# Shaping a minibinder against DNA polymerase III subunit chi

A loop phenylalanine, with a helix-borne tryptophan nearby, marked this site on the chi subunit of Microbulbifer DNA polymerase III. Every structure and outcome here was a model's prediction, not a measurement.

Target sequence: MTRIDFYILSSDQPQQADIFACRLAEKAYRNGLRVLLAVDNQARAEHLDQLLWTFREDSFLPHANQANGEQAAIEINCGEDPQAHHGLLINLCSKVPNWFSRFERLAEIVVQETTALQRSRSRFGHFRDRGYPLQSHKINQSM

Starting 64-residue binder: SKKERLDAIAQRLVSQAQKKGFKLLRSEPFSKTVEKYIFLTKKGREAFLYFNKETGFFDAYVKQ

The predicted pose of the binder on its target:
Amino acid sequence: MTRIDFYILSSDQPQQADIFACRLAEKAYRNGLRVLLAVDNQARAEHLDQLLWTFREDSFLPHANQANGEQAAIEINCGEDPQAHHGLLINLCSKVPNWFSRFERLAEIVVQETTALQRSRSRFGHFRDRGYPLQSHKINQSM
Amino acid sequence: SKKERLDAIAQRLVSQAQKKGFKLLRSEPFSKTVEKYIFLTKKGREAFLYFNKETGFFDAYVKQ
């Protein structure tokens, strides 16, 4: 049963969610997981692709945008077919992908913005009511 | 062709490493199907990119 983790950032800035997603992907990769970052559109996929090169000065993670035909342990897609991924799903989509249950873990990242908070509370309740393993983590991103 | 597409992917990955300031030192066969690219980071550490010329799968890391 997919293990659900909510990461609650101290920042209200959406770009901090993208930066945290890169840090989380790095940690998961170093622990031997394959990682899929799901986003709503190609522009955000291209942004994350570039951010994974630069979010830390010496970052050099094997990452690929699935739209470019690249393949790596860390991949980005636009919420379509997850292909062979079943490790960590980092969800940056406005909706939870309907195939999330194929993954061992789902990460939701929440900024301190009114719409994001309302969506997070609704999702947390949804997963809790269905009995998923569920955990919440408070992250001090602004520091 | 598939080979041309995979070669273009490898060139794009090397270019991305160079854009972030890594210097390409050399490349060499790692196996029959994998090419190893060796970089120097801005801070003088070695970094490696392994590209599978048959599948396009790649791995990359900075040597500790």

The binder met the site with a helix and a sheet. A script chose the mutations, and each mutant was built from, and compared with, the best design so far. Residues belong to the binder unless marked as the target's.

## 1. Leu13Ile + Phe39Glu + Phe48Leu

Helix residue Leu13 rested on target Trp53; in the sheet, Phe39 lay against target Phe60, which Phe48 grazed. The mutant was predicted to bind far less tightly. No reliable pose emerged, perhaps because glutamate placed a charge against an aromatic ring.

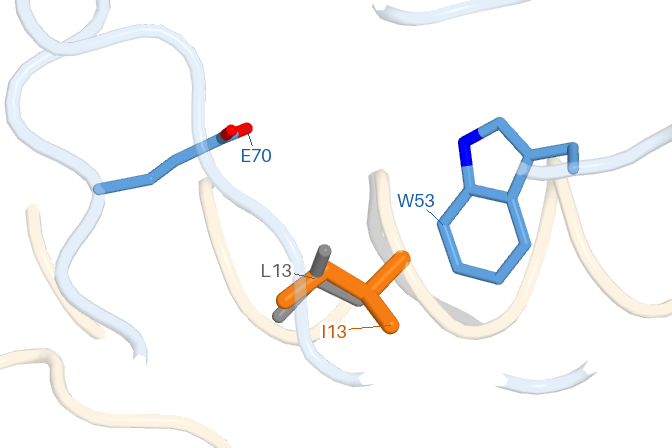
Leu13Ile overlaid on the earlier pose near target Trp53 and Glu70, with the old side chain gray, the new orange and target residues blue. In every panel, a dashed line is a polar contact in that particular model; the text goes by what most predictions agree on, which may be fewer bonds.

## 2. Arg12Leu + Lys43Arg + Ala47Tyr

Arg12 formed a salt bridge with target Glu70, loop residue Lys43 brushed target Glu57 and Asp58, and Ala47 met target Phe60. Under these mutations, the modelled interaction was strongly disfavoured. The placement became uncertain; leucine cannot form a salt bridge, and tyrosine may have been too bulky.

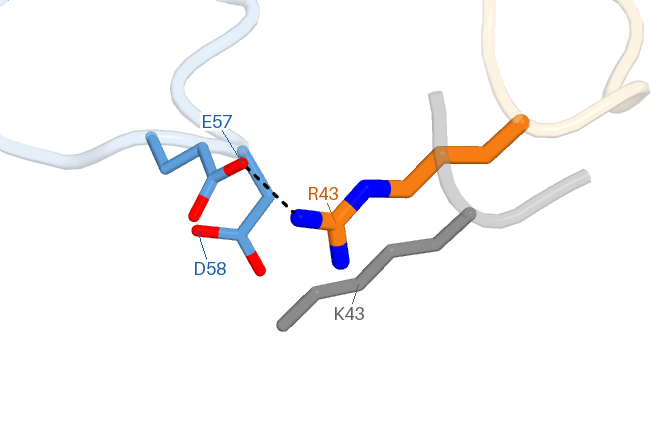
Lys43Arg beside target Glu57 and Asp58.

## 3. Phe39Tyr + Phe48Trp + Phe57Tyr

Phe39 and, faintly, Phe48 touched target Phe60, while Phe57 leaned on target Gln71 and Ala72. With these substitutions, predicted binding appeared diminished. All kept their partners, so the contacts left the decline unexplained.

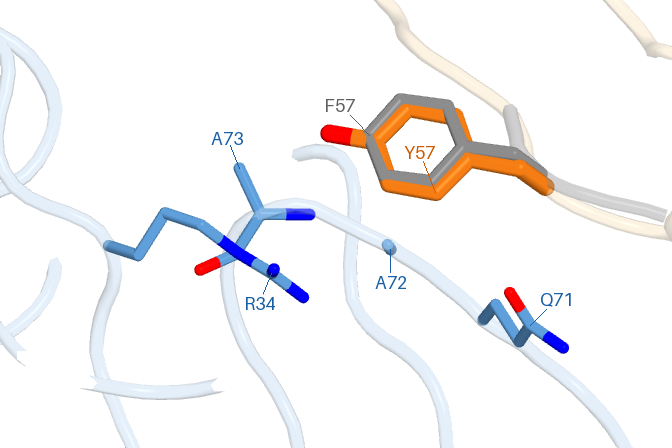
Phe57Tyr near target Arg34, Gln71 and Ala72.

## 4. Arg12Lys + Leu49Phe + Phe57Arg

Arg12 paired with target Glu70, Leu49 met target Phe60, and Phe57 covered target Gln71 and Ala72. The mutant was expected to bind less tightly. Lys12 and Phe49 kept their partners, and Arg57 hydrogen-bonded to target Gln71. However, hydrogen bonds from Gln16 to target Gln50 and from Phe58's backbone to target Gln71 disappeared, possibly outweighing that gain.

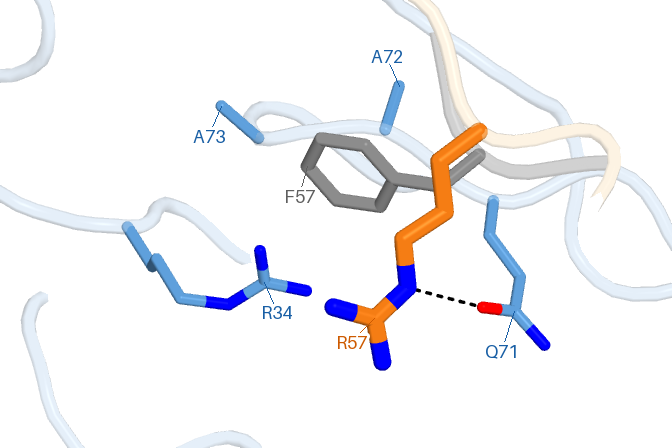
Phe57Arg near target Arg34, Gln71 and Ala72.

## 5. Phe22Tyr + Lys43Arg + Phe58Val

Phe22 touched target Phe60, and Lys43 skimmed target Glu57 and Asp58. Phe58, on the fourth strand, nestled against target Pro62, His63 and Ala72. The computed interaction was heavily disfavoured. Tyr22 kept its contact and Arg43 bridged to target Glu57, but Val58 retained only the backbone bond to target Gln71, suggesting valine was too short.

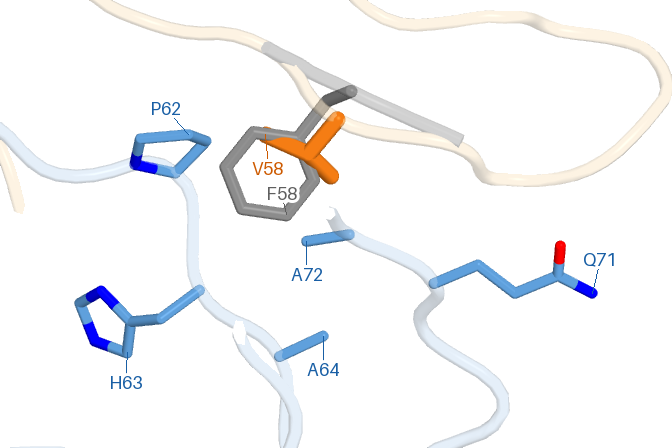
Phe58Val facing target Pro62, His63, Gln71 and Ala72.

## 6. Arg5Asn + Ile9Met + Phe58Leu

On the helix, Arg5 grazed target Gly69 and Ile9 met target Glu70; Phe58 lay against target Pro62, His63 and Ala72. Modelled binding appeared weaker. Asn5 made no lasting contact, and Met9 added target Gly69. Leu58 lost target His63, which may take a larger side chain to reach.

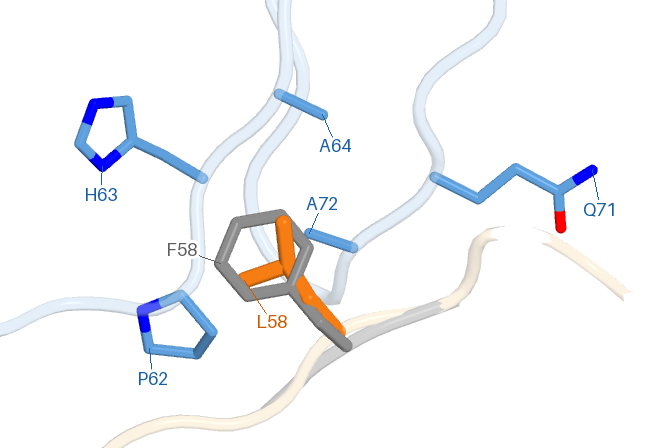
Phe58Leu facing target Pro62, His63, Gln71 and Ala72.

## 7. Leu13Val + Ala17Phe + Phe58Trp

Leu13 touched target Trp53, Ala17 target Phe60, and Phe58 the target's Pro62, His63 and Ala72. The mutant was predicted to bind much less tightly. Val13 lost contact, and Trp58 reached target Trp53 and Pro62 without the backbone bond. Phe17 met target Trp53 and Phe60, and its bulk plausibly explained why Phe39 and Ala47 lost the latter.

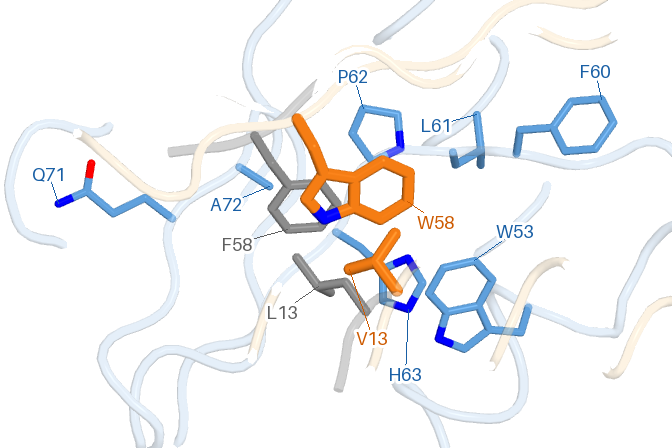
Phe58Trp and Leu13Val around target Trp53, Phe60 and Pro62.

## 8. Arg5Gln + Lys42His + Ala47Ile

Arg5 and Lys42 lightly touched target Gly69 and Glu57 respectively, while Ala47 sat against target Phe60. The predicted interaction was sharply disfavoured. No trustworthy complex resulted, possibly because branched isoleucine needed more room than alanine.

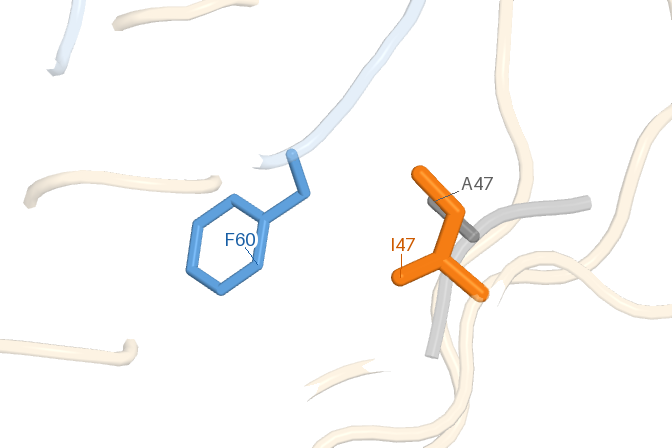
Ala47Ile beside target Phe60.

## 9. Thr33Val + Phe57Glu + Phe58Trp

Loop residue Thr33 had no stable partner; Phe57 touched target Gln71 and Ala72, and Phe58 target Pro62, His63 and Ala72. Computed binding appeared enhanced, making this the best design so far, with all three mutations carried forward.

Val33 stayed off the interface, while Glu57 formed a salt bridge with target Arg34. Trp58 spread across target Trp53, Leu61, Pro62 and His63, hydrogen-bonded to the His63 backbone and kept the backbone bond to Gln71. Charge pairing and indole's broad face and NH donor probably outweighed losing the contacts of Gln16 with target Gln50 and Ala60 with target Pro62. Mutant 7 had also carried Trp58, so context mattered.

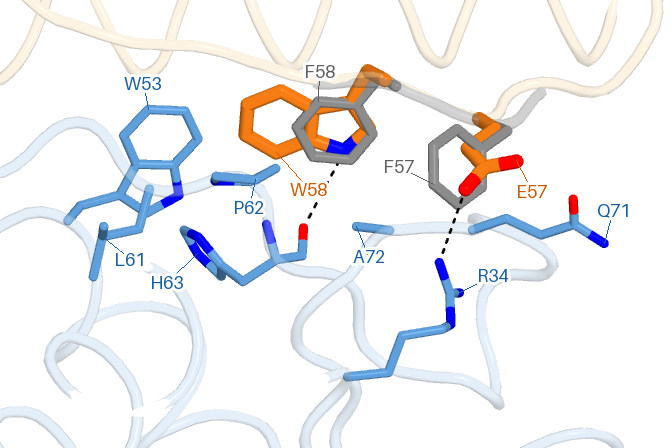
Phe58Trp and Phe57Glu among target Arg34, Trp53, Pro62 and His63.

## 10. Phe39Leu + Ala47Val + Trp58Leu

Phe39 and Ala47 flanked target Phe60, and Trp58 spanned target Trp53 and Leu61 through His63. The mutant was expected to bind far more weakly. It found no dependable pose, perhaps because the leucines offered less surface than the rings they replaced.

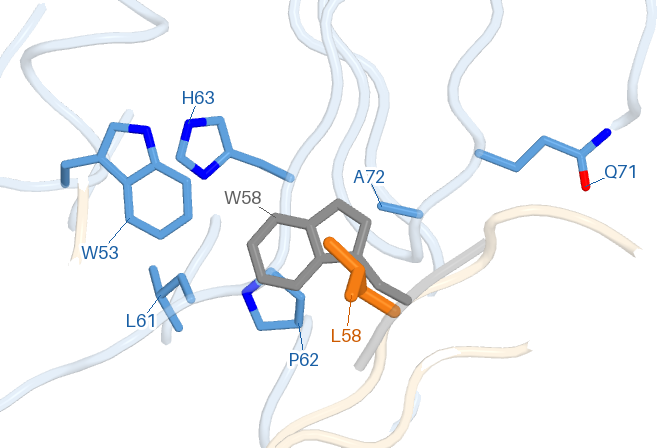
Trp58Leu near target Trp53, Pro62 and His63.

## 11. Leu13Phe + Gln16Phe + Thr55Val

Leu13 and Gln16 rested on target Trp53; loop residue Thr55 had no regular partner. The modelled interaction was greatly disfavoured. Both new rings touched target Trp53, Phe16 added target Gln50, and Arg12 bridged to target Asp49. Ala17 lost target Phe60, but the contacts hardly explained so large a decline.

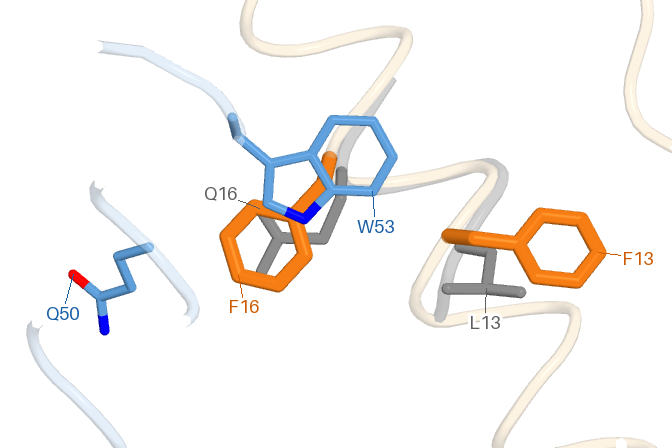
Gln16Phe and Leu13Phe beside target Gln50 and Trp53.

## 12. Gln16Asp + Phe22Leu + Trp58Leu

Gln16 and Trp58 both touched target Trp53, Trp58 also reached target His63, and Phe22 met target Phe60. Predicted binding appeared greatly diminished. The model could not settle on a pose; losing the indole and putting a charge beside target Trp53 were both plausible causes.

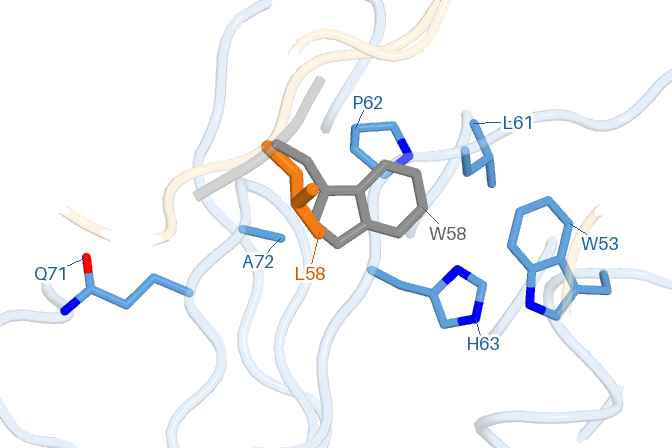
Trp58Leu facing target Trp53, Leu61 and His63.

## 13. Ala17Val + Phe22Leu + Phe39His

All three original residues lay against target Phe60. The mutant was predicted to bind much less tightly. No convincing pose remained, perhaps because valine crowded that ring while histidine made its surroundings more polar.

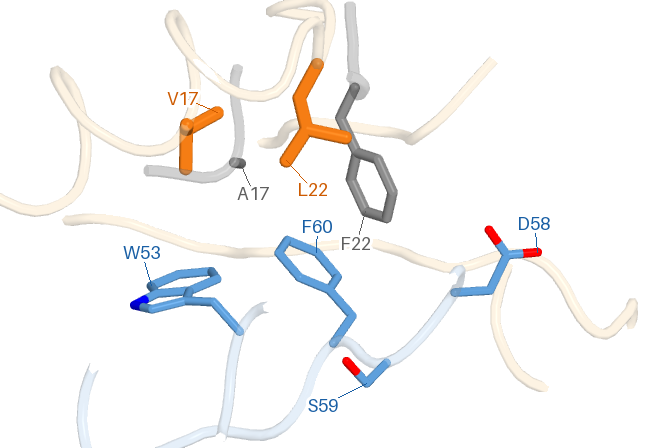
Phe22Leu and Ala17Val overlaid on the earlier pose near target Trp53 and Phe60.

## 14. Leu49Ser + Glu57Asp + Asp59Asn

Leu49 touched target Phe60, Glu57 paired with target Arg34, and Asp59 hydrogen-bonded to target Tyr29. The computed interaction was strongly disfavoured. Ser49 kept its contact, but both polar links vanished: aspartate was probably too short, and neutral asparagine a poorer acceptor. Leu13, Ala17 and Trp58 also lost contacts, while Lys20 and Phe22 gained some.

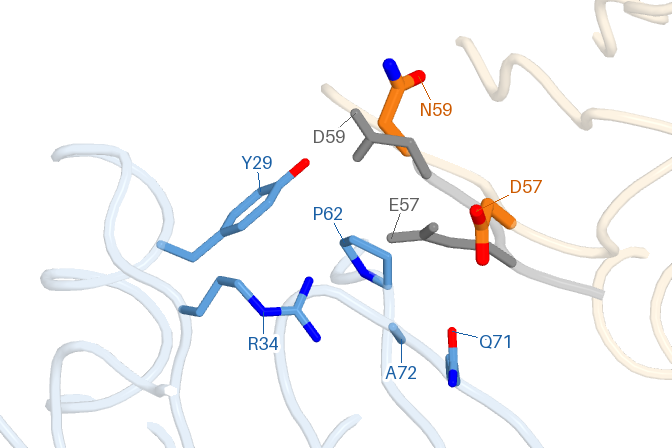
Glu57Asp and Asp59Asn near target Tyr29, Arg34 and Gln71.

## 15. Leu13Phe + Phe39Tyr + Asp59Glu

Leu13 met target Trp53, Phe39 target Phe60, and Asp59 target Tyr29. Modelled binding appeared far weaker. Each replacement kept its partner, but Ala17 lost target Phe60, as in mutant 11. The shared Phe13 may have nudged the helix away.

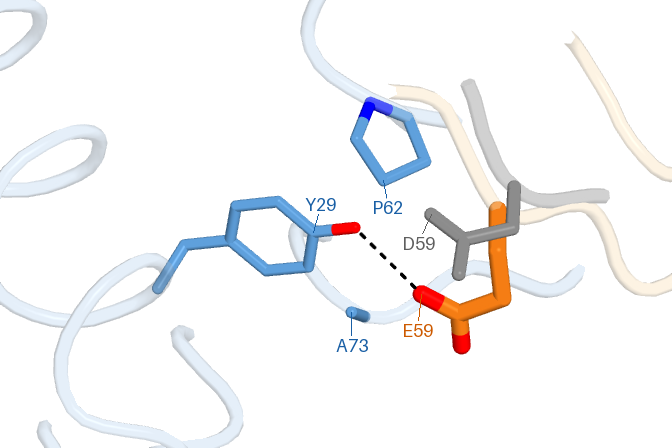
Asp59Glu near target Tyr29 and Pro62.

## 16. Arg12His + Lys20Gln + Ala47Leu

Arg12 paired with target Glu70, and Ala47 touched target Phe60. Lys20, on the helix, lay on target Trp53 and hydrogen-bonded to the backbone of target Trp53, Glu57 and Ser59. The mutant was expected to bind less tightly. His12 lost the salt bridge, Gln20 kept part of the bonding, and the binder shifted, detaching Ile9, Leu13 and Phe39. Leu47 still touched target Phe60, and its bulk may have forced the move.

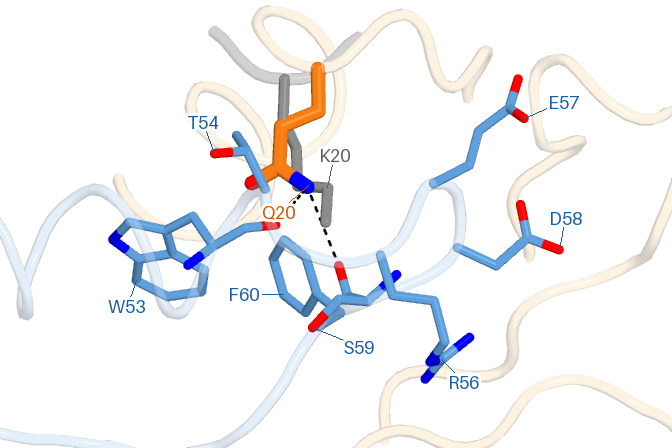
Lys20Gln near target Trp53, Glu57, Ser59 and Phe60.

## 17. Ile9Asn + Phe48Asn + Glu57Thr

Ile9 touched target Glu70, Phe48 grazed target Phe60, and Glu57 paired with target Arg34. The predicted interaction was essentially unaffected, and the best design so far was retained. Both asparagines preserved their contacts, while Thr57 hydrogen-bonded to target Gln71, perhaps offsetting the lost salt bridge.

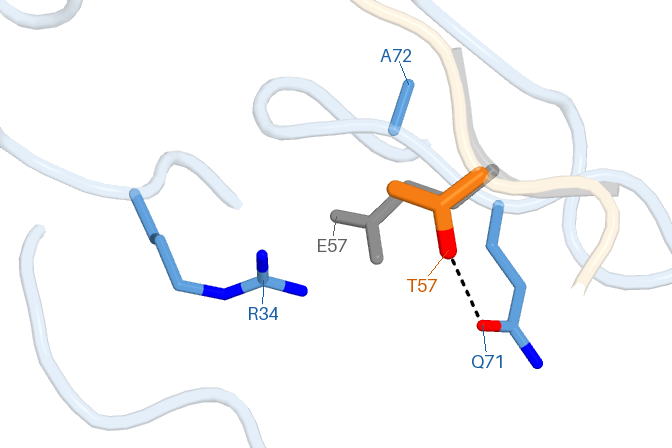
Glu57Thr near target Arg34, Gln71 and Ala72.

## 18. Ala17Asp + Phe22Tyr + Tyr61Phe

Ala17 and Phe22 lay against target Phe60, which Tyr61 only brushed. Computed binding appeared severely diminished. No pose was credible, possibly because burying aspartate beside an aromatic ring is costly.

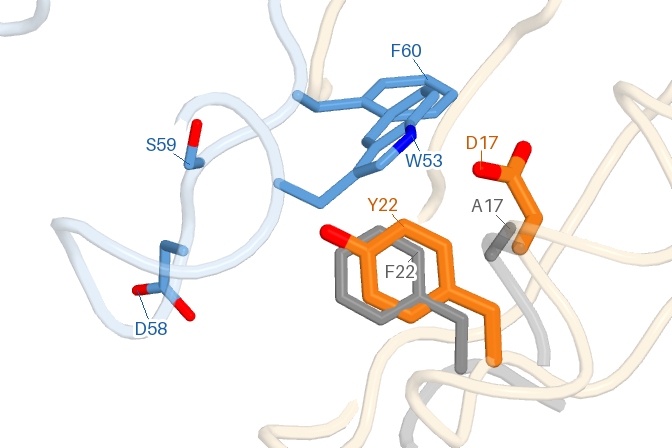
Phe22Tyr and Ala17Asp near target Trp53 and Phe60.

## 19. Lys20Tyr + Phe22Gly + Lys43Arg

Lys20 hydrogen-bonded to target Trp53, Glu57 and Ser59, Phe22 touched target Phe60, and Lys43 by now bridged to target Glu57. The mutant was predicted to bind more tightly and became the best design so far.

Tyr20 traded hydrogen bonds for packing on target Gln50, Trp53 and Thr54. Gly22 scarcely reached target Phe60, and Arg43 kept the bridge while lying along target Glu57 and Asp58. Arg12 gained target Asp49, Ala17 switched from target Phe60 to Trp53, and Leu49 lost target Phe60. Removing the Phe22 ring may have let the helix resettle, though no mutation was tested alone.

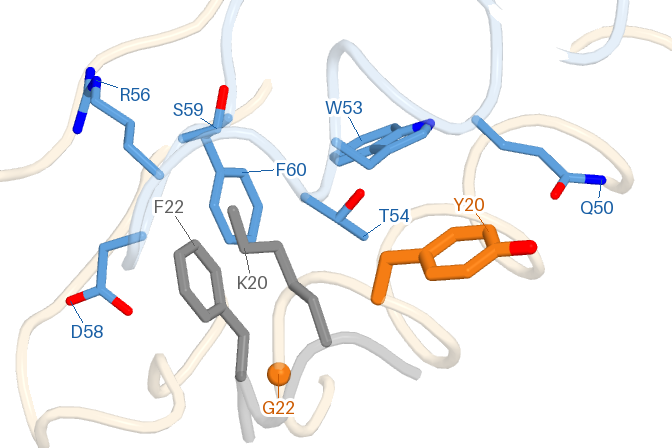
Lys20Tyr and Phe22Gly near target Gln50, Trp53, Thr54 and Phe60.

## The final design

Mutant 19 was the overall best, with a confidently modelled interface and far stronger predicted binding than the start. It carried Lys20Tyr + Phe22Gly + Thr33Val + Lys43Arg + Phe57Glu + Phe58Trp.

Final sequence: SKKERLDAIAQRLVSQAQKYGGKLLRSEPFSKVVEKYIFLTKRGREAFLYFNKETGEWDAYVKQ

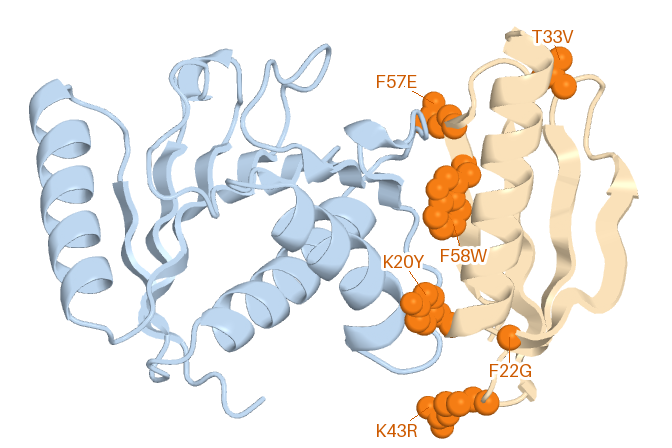
The whole final complex, with the target pale blue, the binder pale orange and side chains differing from the start as orange spheres.

## What this target wants

The predictions favoured a snug nonpolar setting for target Phe60, made from Phe39, a small Ala47 and Val62. Target Trp53 was covered by Gln16, a small Ala17 and the aromatic Tyr20 and Trp58, with glycine accepted at 22. Trp58 also reached target Pro62 and His63, and its backbone bonded to target Gln71.

Around this core, the models favoured complementary polar groups: Arg12 for target Asp49 and Glu70, Arg43 for target Glu57, and Asp59 for target Tyr29. Position 57 suited glutamate reaching target Arg34, or possibly threonine bonding to target Gln71.

Every mutant that enlarged Ala17 or Ala47, replaced Leu13 or Phe39, or put an aliphatic residue at 58 was predicted to fare worse. Those changes looked best avoided, as did charges beside target Phe60, though combined mutations left each individual cause an inference.